Student: The target is plasmid stabilization system protein ParE, from Methylophilaceae: MTSIVYSSAALEDSERLVDFLLEQSSEWAVATFDIIDHGISLLALHPNIGHPISGTELKELVISRGRSGYIALYEFDPLTDQVLILAIRHQRELE

The starting minibinder is: PPLVYDDNGFVKKEIPLDEDYILNIFASETSRWVLFSVRRKGSKKAVLNGLIRRNGKEVTEEEVAAAAKAKLAQ

Here is the predicted structure of the unmutated complex.
Amino acid sequence: MTSIVYSSAALEDSERLVDFLLEQSSEWAVATFDIIDHGISLLALHPNIGHPISGTELKELVISRGRSGYIALYEFDPLTDQVLILAIRHQRELE
Amino acid sequence: PPLVYDDNGFVKKEIPLDEDYILNIFASETSRWVLFSVRRKGSKKAVLNGLIRRNGKEVTEEEVAAAAKAKLAQ
Repeated sequence: MTSIVYSSAALEDSERLVDFLLEQSSEWAVATFDIIDHGISLLALHPNIGHPISGTELKELVISRGRSGYIALYEFDPLTDQVLILAIRHQRELE
Repeated sequence: PPLVYDDNGFVKKEIPLDEDYILNIFASETSRWVLFSVRRKGSKKAVLNGLIRRNGKEVTEEEVAAAAKAKLAQ
């Protein structure tokens, strides 16, 4: 089973999302992180489903919630069987 | 004490963190994350937020408070 590790940068991204979402609704914030977490946990079974970023070892996983989208930036190391989450961004932040 | 979920599987709980701060805990029974916020007593705005990932174990109120205190220190 592939392990999933969050970088400090990905945790900081998560904290910024928590700030934004909790100002709106605590129920929405919890539900949103549940959806993000379940999307990311698919990488334990299918670490290569993300869209490869040309010229790098990085991949992007798009996680949708209704009209909103989130991007998890990650890399997979097959030698250690590990997925490292490098960033978690609201899709609008990448425009 | 362990987190107590309502009929919808949610926790929304406010506890005193210390004499100056209040901790709010938000969680879902199905989520691997427990969210928290800290605010000063008398203020509506959080001074910090954070999260704890469950690693196959239930997260207790004491664990959330400890994480919040550690974050407040730095």

Where do they meet?

Tutor: Binder strands and a loop lie against a mostly helical site. The target offers nonpolar side chains, including Y6, V18, L22, V30 and F33, and the acidic E15, D19, D34 and D37. All structures and binding effects here are computed, not measured. Each design is compared with the reference, the best so far, initially the starting sequence.

Student: Would the S28V design bind less well than the reference?

Tutor: No, it is predicted to bind about as well, so S28 stays. On the binder's second strand, serine only grazes target V30. Valine rests against target V30 and D34, with no evident benefit.

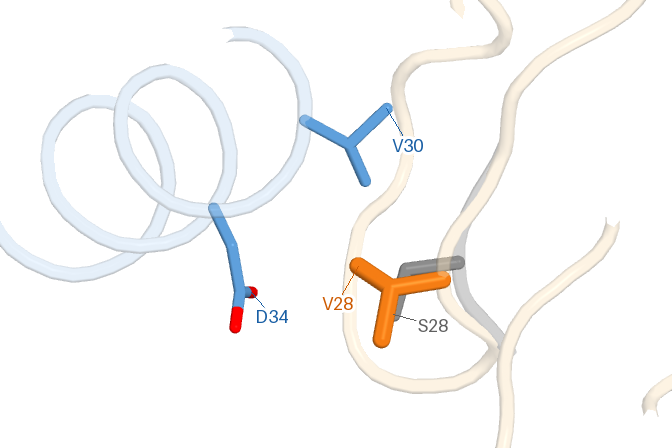
S28V beside target V30 and D34, with the old side chain gray, the new one orange and target residues blue. The close-ups each come from a single predicted structure, whose polar contacts are dashed; the text counts only contacts that most of the models share.

Student: Would S31Y+L35F bind better or worse?

Tutor: Far worse, by prediction. In the reference, binder loop residue S31 meets target D34, while L35, on the third strand, nestles among target V18, A29, V30 and F33. Either ring might crowd the interface, but this design cannot be placed reliably, so its contacts are unknown.

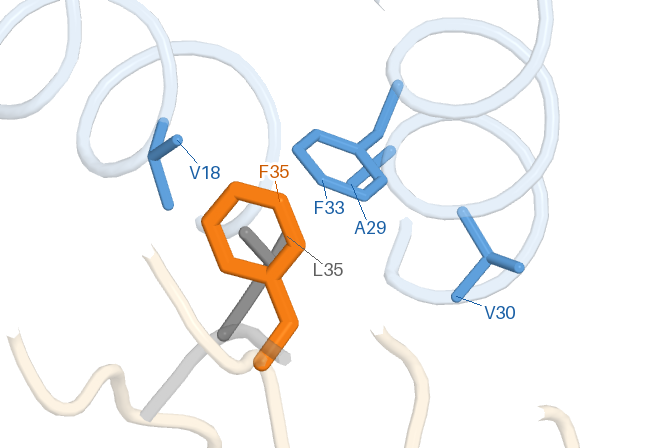
L35F with target V18, A29, V30 and F33.

Student: If we make R32N, do we lose affinity?

Tutor: No, predicted affinity rises, and this becomes the reference. The loop arginine forms a salt bridge with target D37 and a hydrogen bond to target S41. Asparagine trades these for hydrogen bonds to D37, one through the backbone, which may seat the loop better.

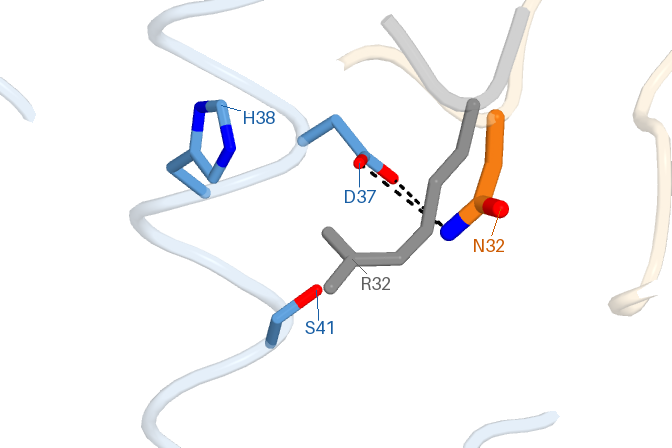
R32N with target D37, H38 and S41.

Student: Is binding enhanced by S31Y alone?

Tutor: No, modelled binding is greatly diminished. Tyrosine reaches target D37 as well as D34, but hydrogen bonds from binder T30 to D34 and binder N32 to D37 are lost. Despite gains at binder W33 and L51, the bulky ring seems to unsettle the loop.

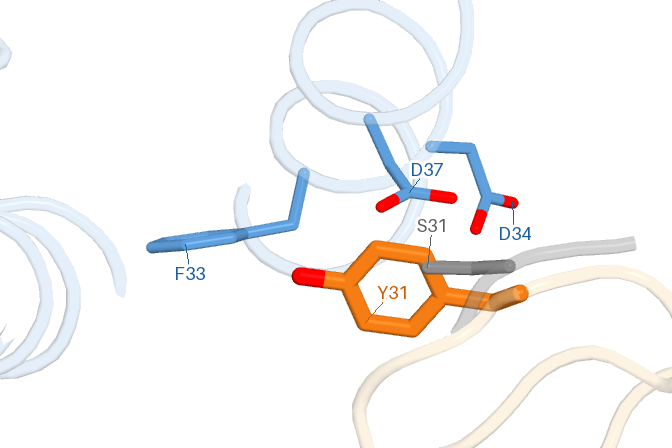
S31Y with target F33, D34 and D37.

Student: Does R53L strengthen binding?

Tutor: Yes, predicted binding strengthens, and the mutation is carried forward. In the reference, this fourth-strand arginine leans on target Y6, having lost its starting salt bridge to target D37. Leucine keeps the Y6 contact, perhaps with less cost in shedding water, and binder L51 gains target V18.

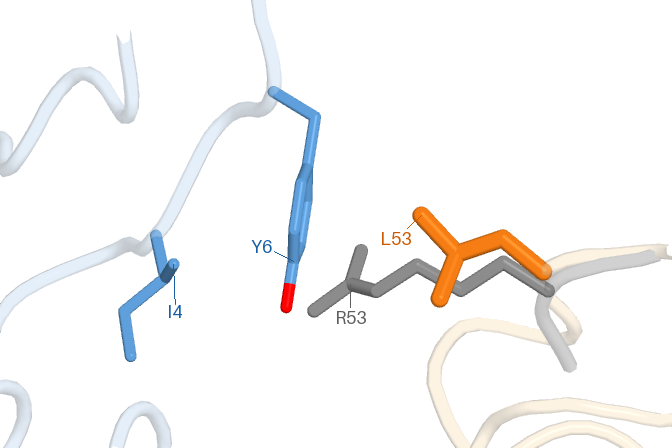
R53L with target I4 and Y6.

Student: Would L35M bind less well than the reference?

Tutor: Yes, far less well in the prediction. Both side chains touch target V18, A29, V30 and F33, so the contacts don't explain it. Possibly branched leucine fits this patch better than flexible methionine.

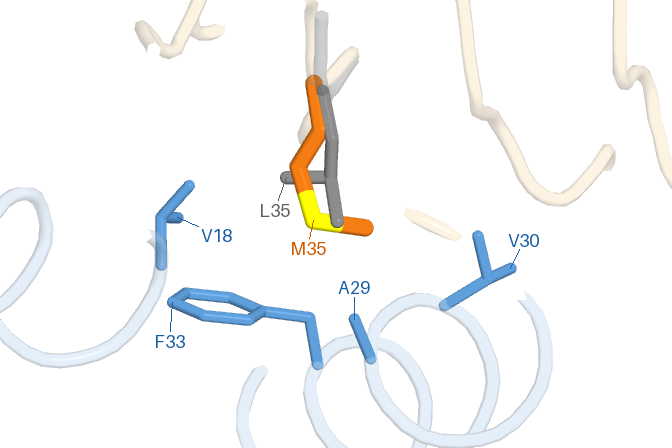
L35M with target V18, A29, V30 and F33.

Student: Would S28G bind better or worse?

Tutor: It is expected to bind worse. Serine now rests against target D34, whereas glycine only brushes target V30, and binder T30 and S31 also lose D34. Glycine's flexibility may loosen the neighboring loop.

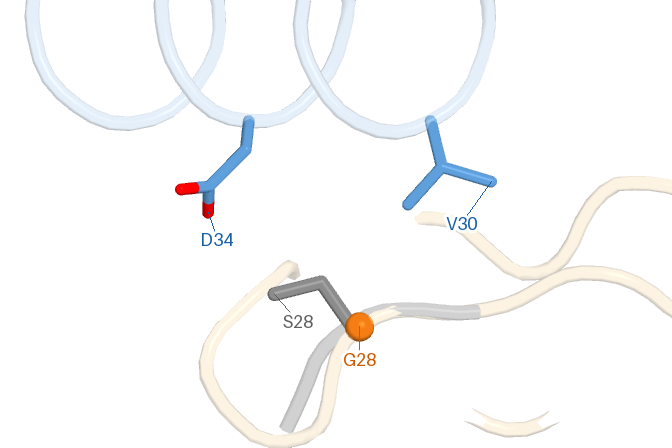
S28G with target V30 and D34.

Student: If we make A27W, do we lose affinity?

Tutor: Yes, computed affinity falls. On the second strand, tryptophan hardly reaches target V30, just like alanine, while binder F10 gains target S26 and E27. These contacts leave the loss unexplained.

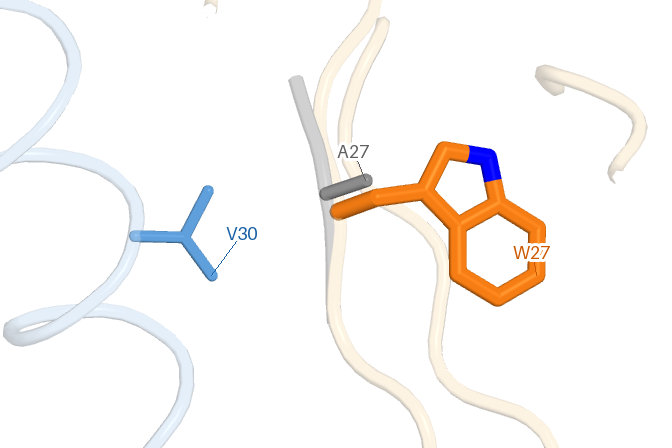
A27W with target V30.

Student: Is binding enhanced by L53I?

Tutor: No, predicted binding is sharply diminished. Isoleucine still meets target Y6, and binder W33 gains target I88, but binder W33, L35 and L51 lose target L11, V18 and F33, respectively. Branching closer to the backbone may shift the packing across the sheet.

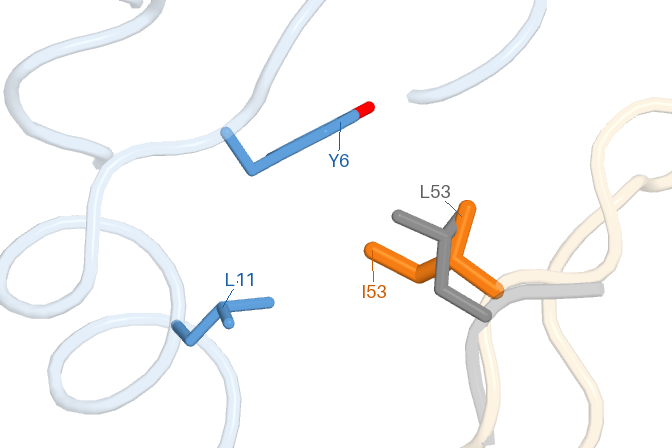
L53I with target Y6 and L11.

Student: Does F26V+S31D strengthen binding?

Tutor: No, modelled binding gets much weaker, and no dependable arrangement emerges. Valine removes the second-strand ring that covers target L22 and S26, while aspartate puts a negative charge where serine meets target D34. Lost packing, repulsion or both could be responsible.

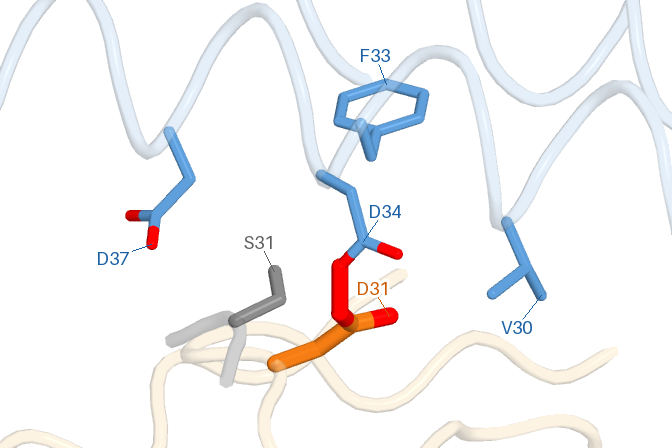
S31D with target V30, F33, D34 and D37.

Student: Would L51F bind less well than the reference?

Tutor: No, it is predicted to bind better and becomes the reference. On the fourth strand, leucine contacts target S14, E15, V18 and F33; phenylalanine contacts target L11, S14 and E15. Binder W33 swaps target L11 for I88. The broader ring may fill this space better, outweighing binder N32's reduced contact with target D37.

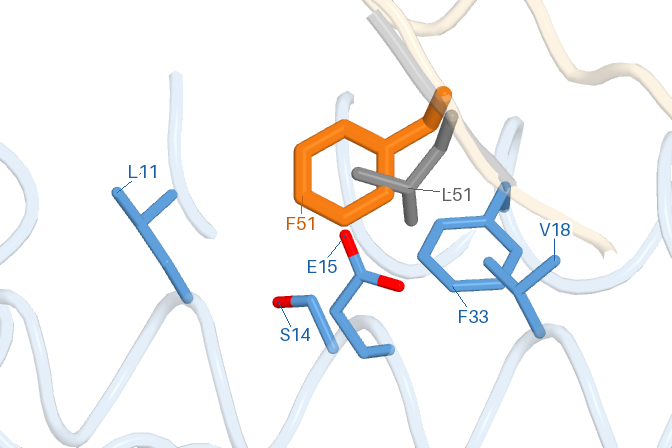
L51F with target L11, S14, E15, V18 and F33.

Student: Would I52V bind better or worse?

Tutor: Neither; the prediction is about the same, and I52 stays. Neither side chain at this fourth-strand position holds a lasting target contact, so trimming it probably matters little.

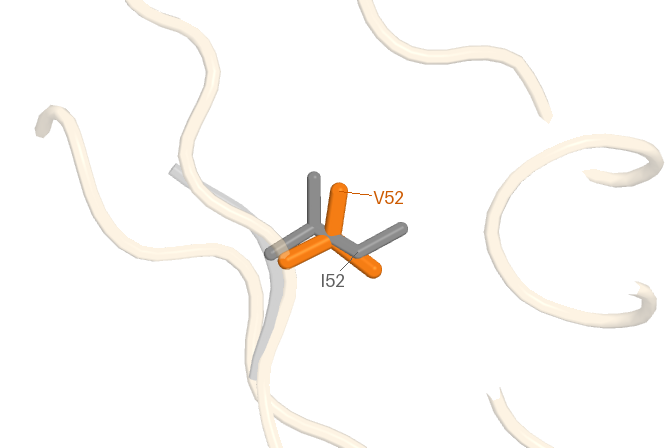
I52V, with no target residue near enough to draw.

Student: If we make F10L, do we lose affinity?

Tutor: No, computed affinity is kept, and the reference is unchanged. The first-strand phenylalanine lies against target V30, which leucine only skims, suggesting that this contact is dispensable.

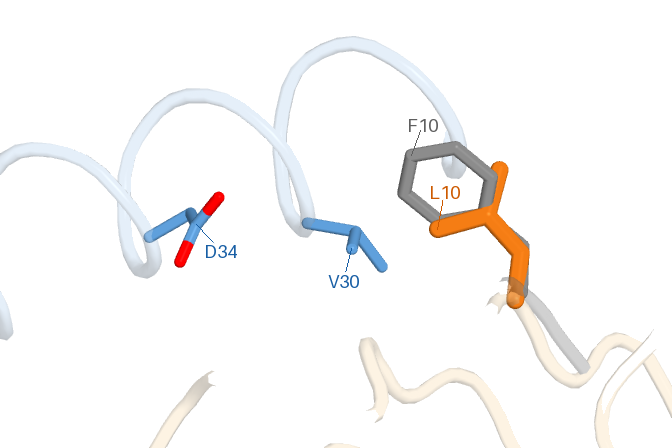
F10L with target V30 and D34.

Student: Is binding enhanced by N49Y+F51Q?

Tutor: No, expected binding is much diminished. On the fourth strand, tyrosine replaces asparagine's hydrogen bond to target D19 with packing along target D19, L22 and E23. Glutamine hydrogen-bonds to target S14 but gives up phenylalanine's contact with target L11. Either loss could matter; the pair doesn't separate them.

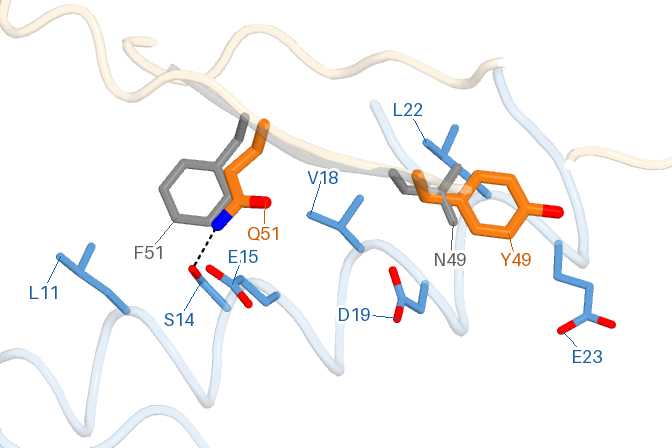
N49Y+F51Q with target L11, S14, E15, V18, D19, L22 and E23.

Student: Does F10L+E63D strengthen binding?

Tutor: Yes, predicted binding strengthens, and both mutations are carried forward. Leucine again eases away from target V30, binder S31 loses target D34, and position 63, in the binder's helix, has no persistent target contact either way. Since F10L alone is neutral, E63D seems to contribute, by itself or in combination, but the contacts don't show how.

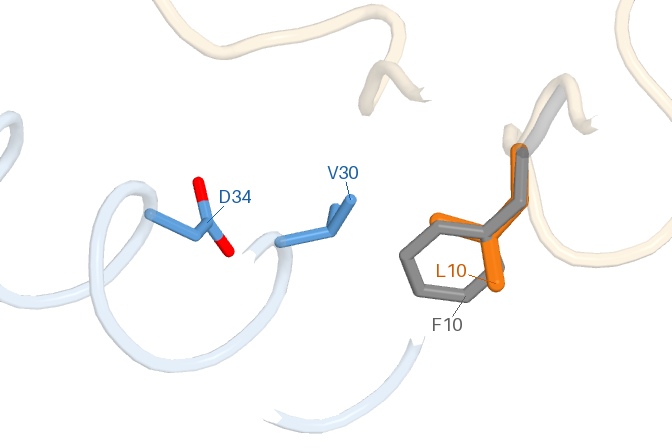
F10L with target V30 and D34.

Student: Would W33T+G50L bind less well than the reference?

Tutor: Yes, less well by prediction. The third-strand tryptophan spans target Y6, S14, F33, D37 and I88; threonine keeps only F33 and hydrogen bonds to D37. On the fourth strand, glycine grazes target V18, while leucine meets target E15. Losing the large ring may outweigh this and some new loop contacts, though neither mutation is isolated.

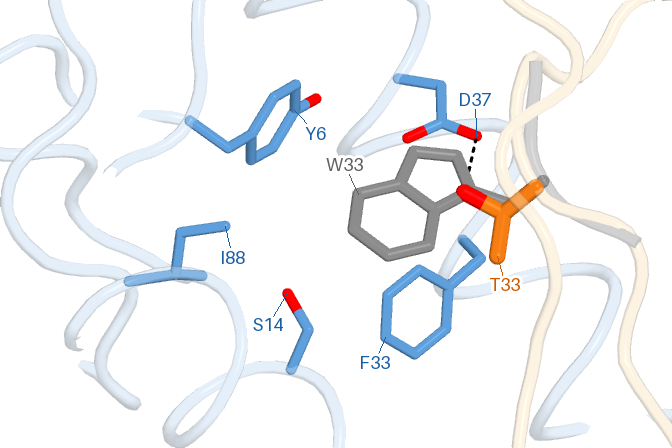
W33T with target Y6, S14, F33, D37 and I88.

Student: Which design is best overall?

Tutor: F10L+R32N+L51F+R53L+E63D, predicted with a confident interface to bind far better than the start: PPLVYDDNGLVKKEIPLDEDYILNIFASETSNWVLFSVRRKGSKKAVLNGFILRNGKEVTEEDVAAAAKAKLAQ

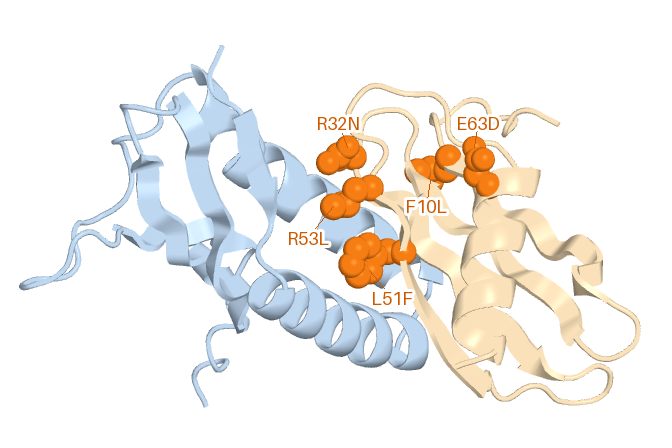
The final complex, with the target pale blue, the binder pale orange and side chains that differ from the start as orange spheres.

Student: What does this target want from a binder?

Tutor: The predictions favor a closely fitted nonpolar sheet face: binder L35 against target A29, V30 and F33, aromatic F51 against target L11, S14, E15 and V18, and L53 against target Y6. Binder W33 spreads across target Y6, F33 and I88, and binder F26 covers target L22 and S26, though both are mutated only in pairs.

Around that face, they favor compact, neutral polar residues at the acids: binder N32 at target D37, a small residue at binder 31 and, less certainly, binder N49 at target D19. On the binder, they disfavor tryptophan at 27, glycine at 28, tyrosine at 31, and even methionine at 35 or isoleucine at 53, where shape appears to matter beyond being nonpolar.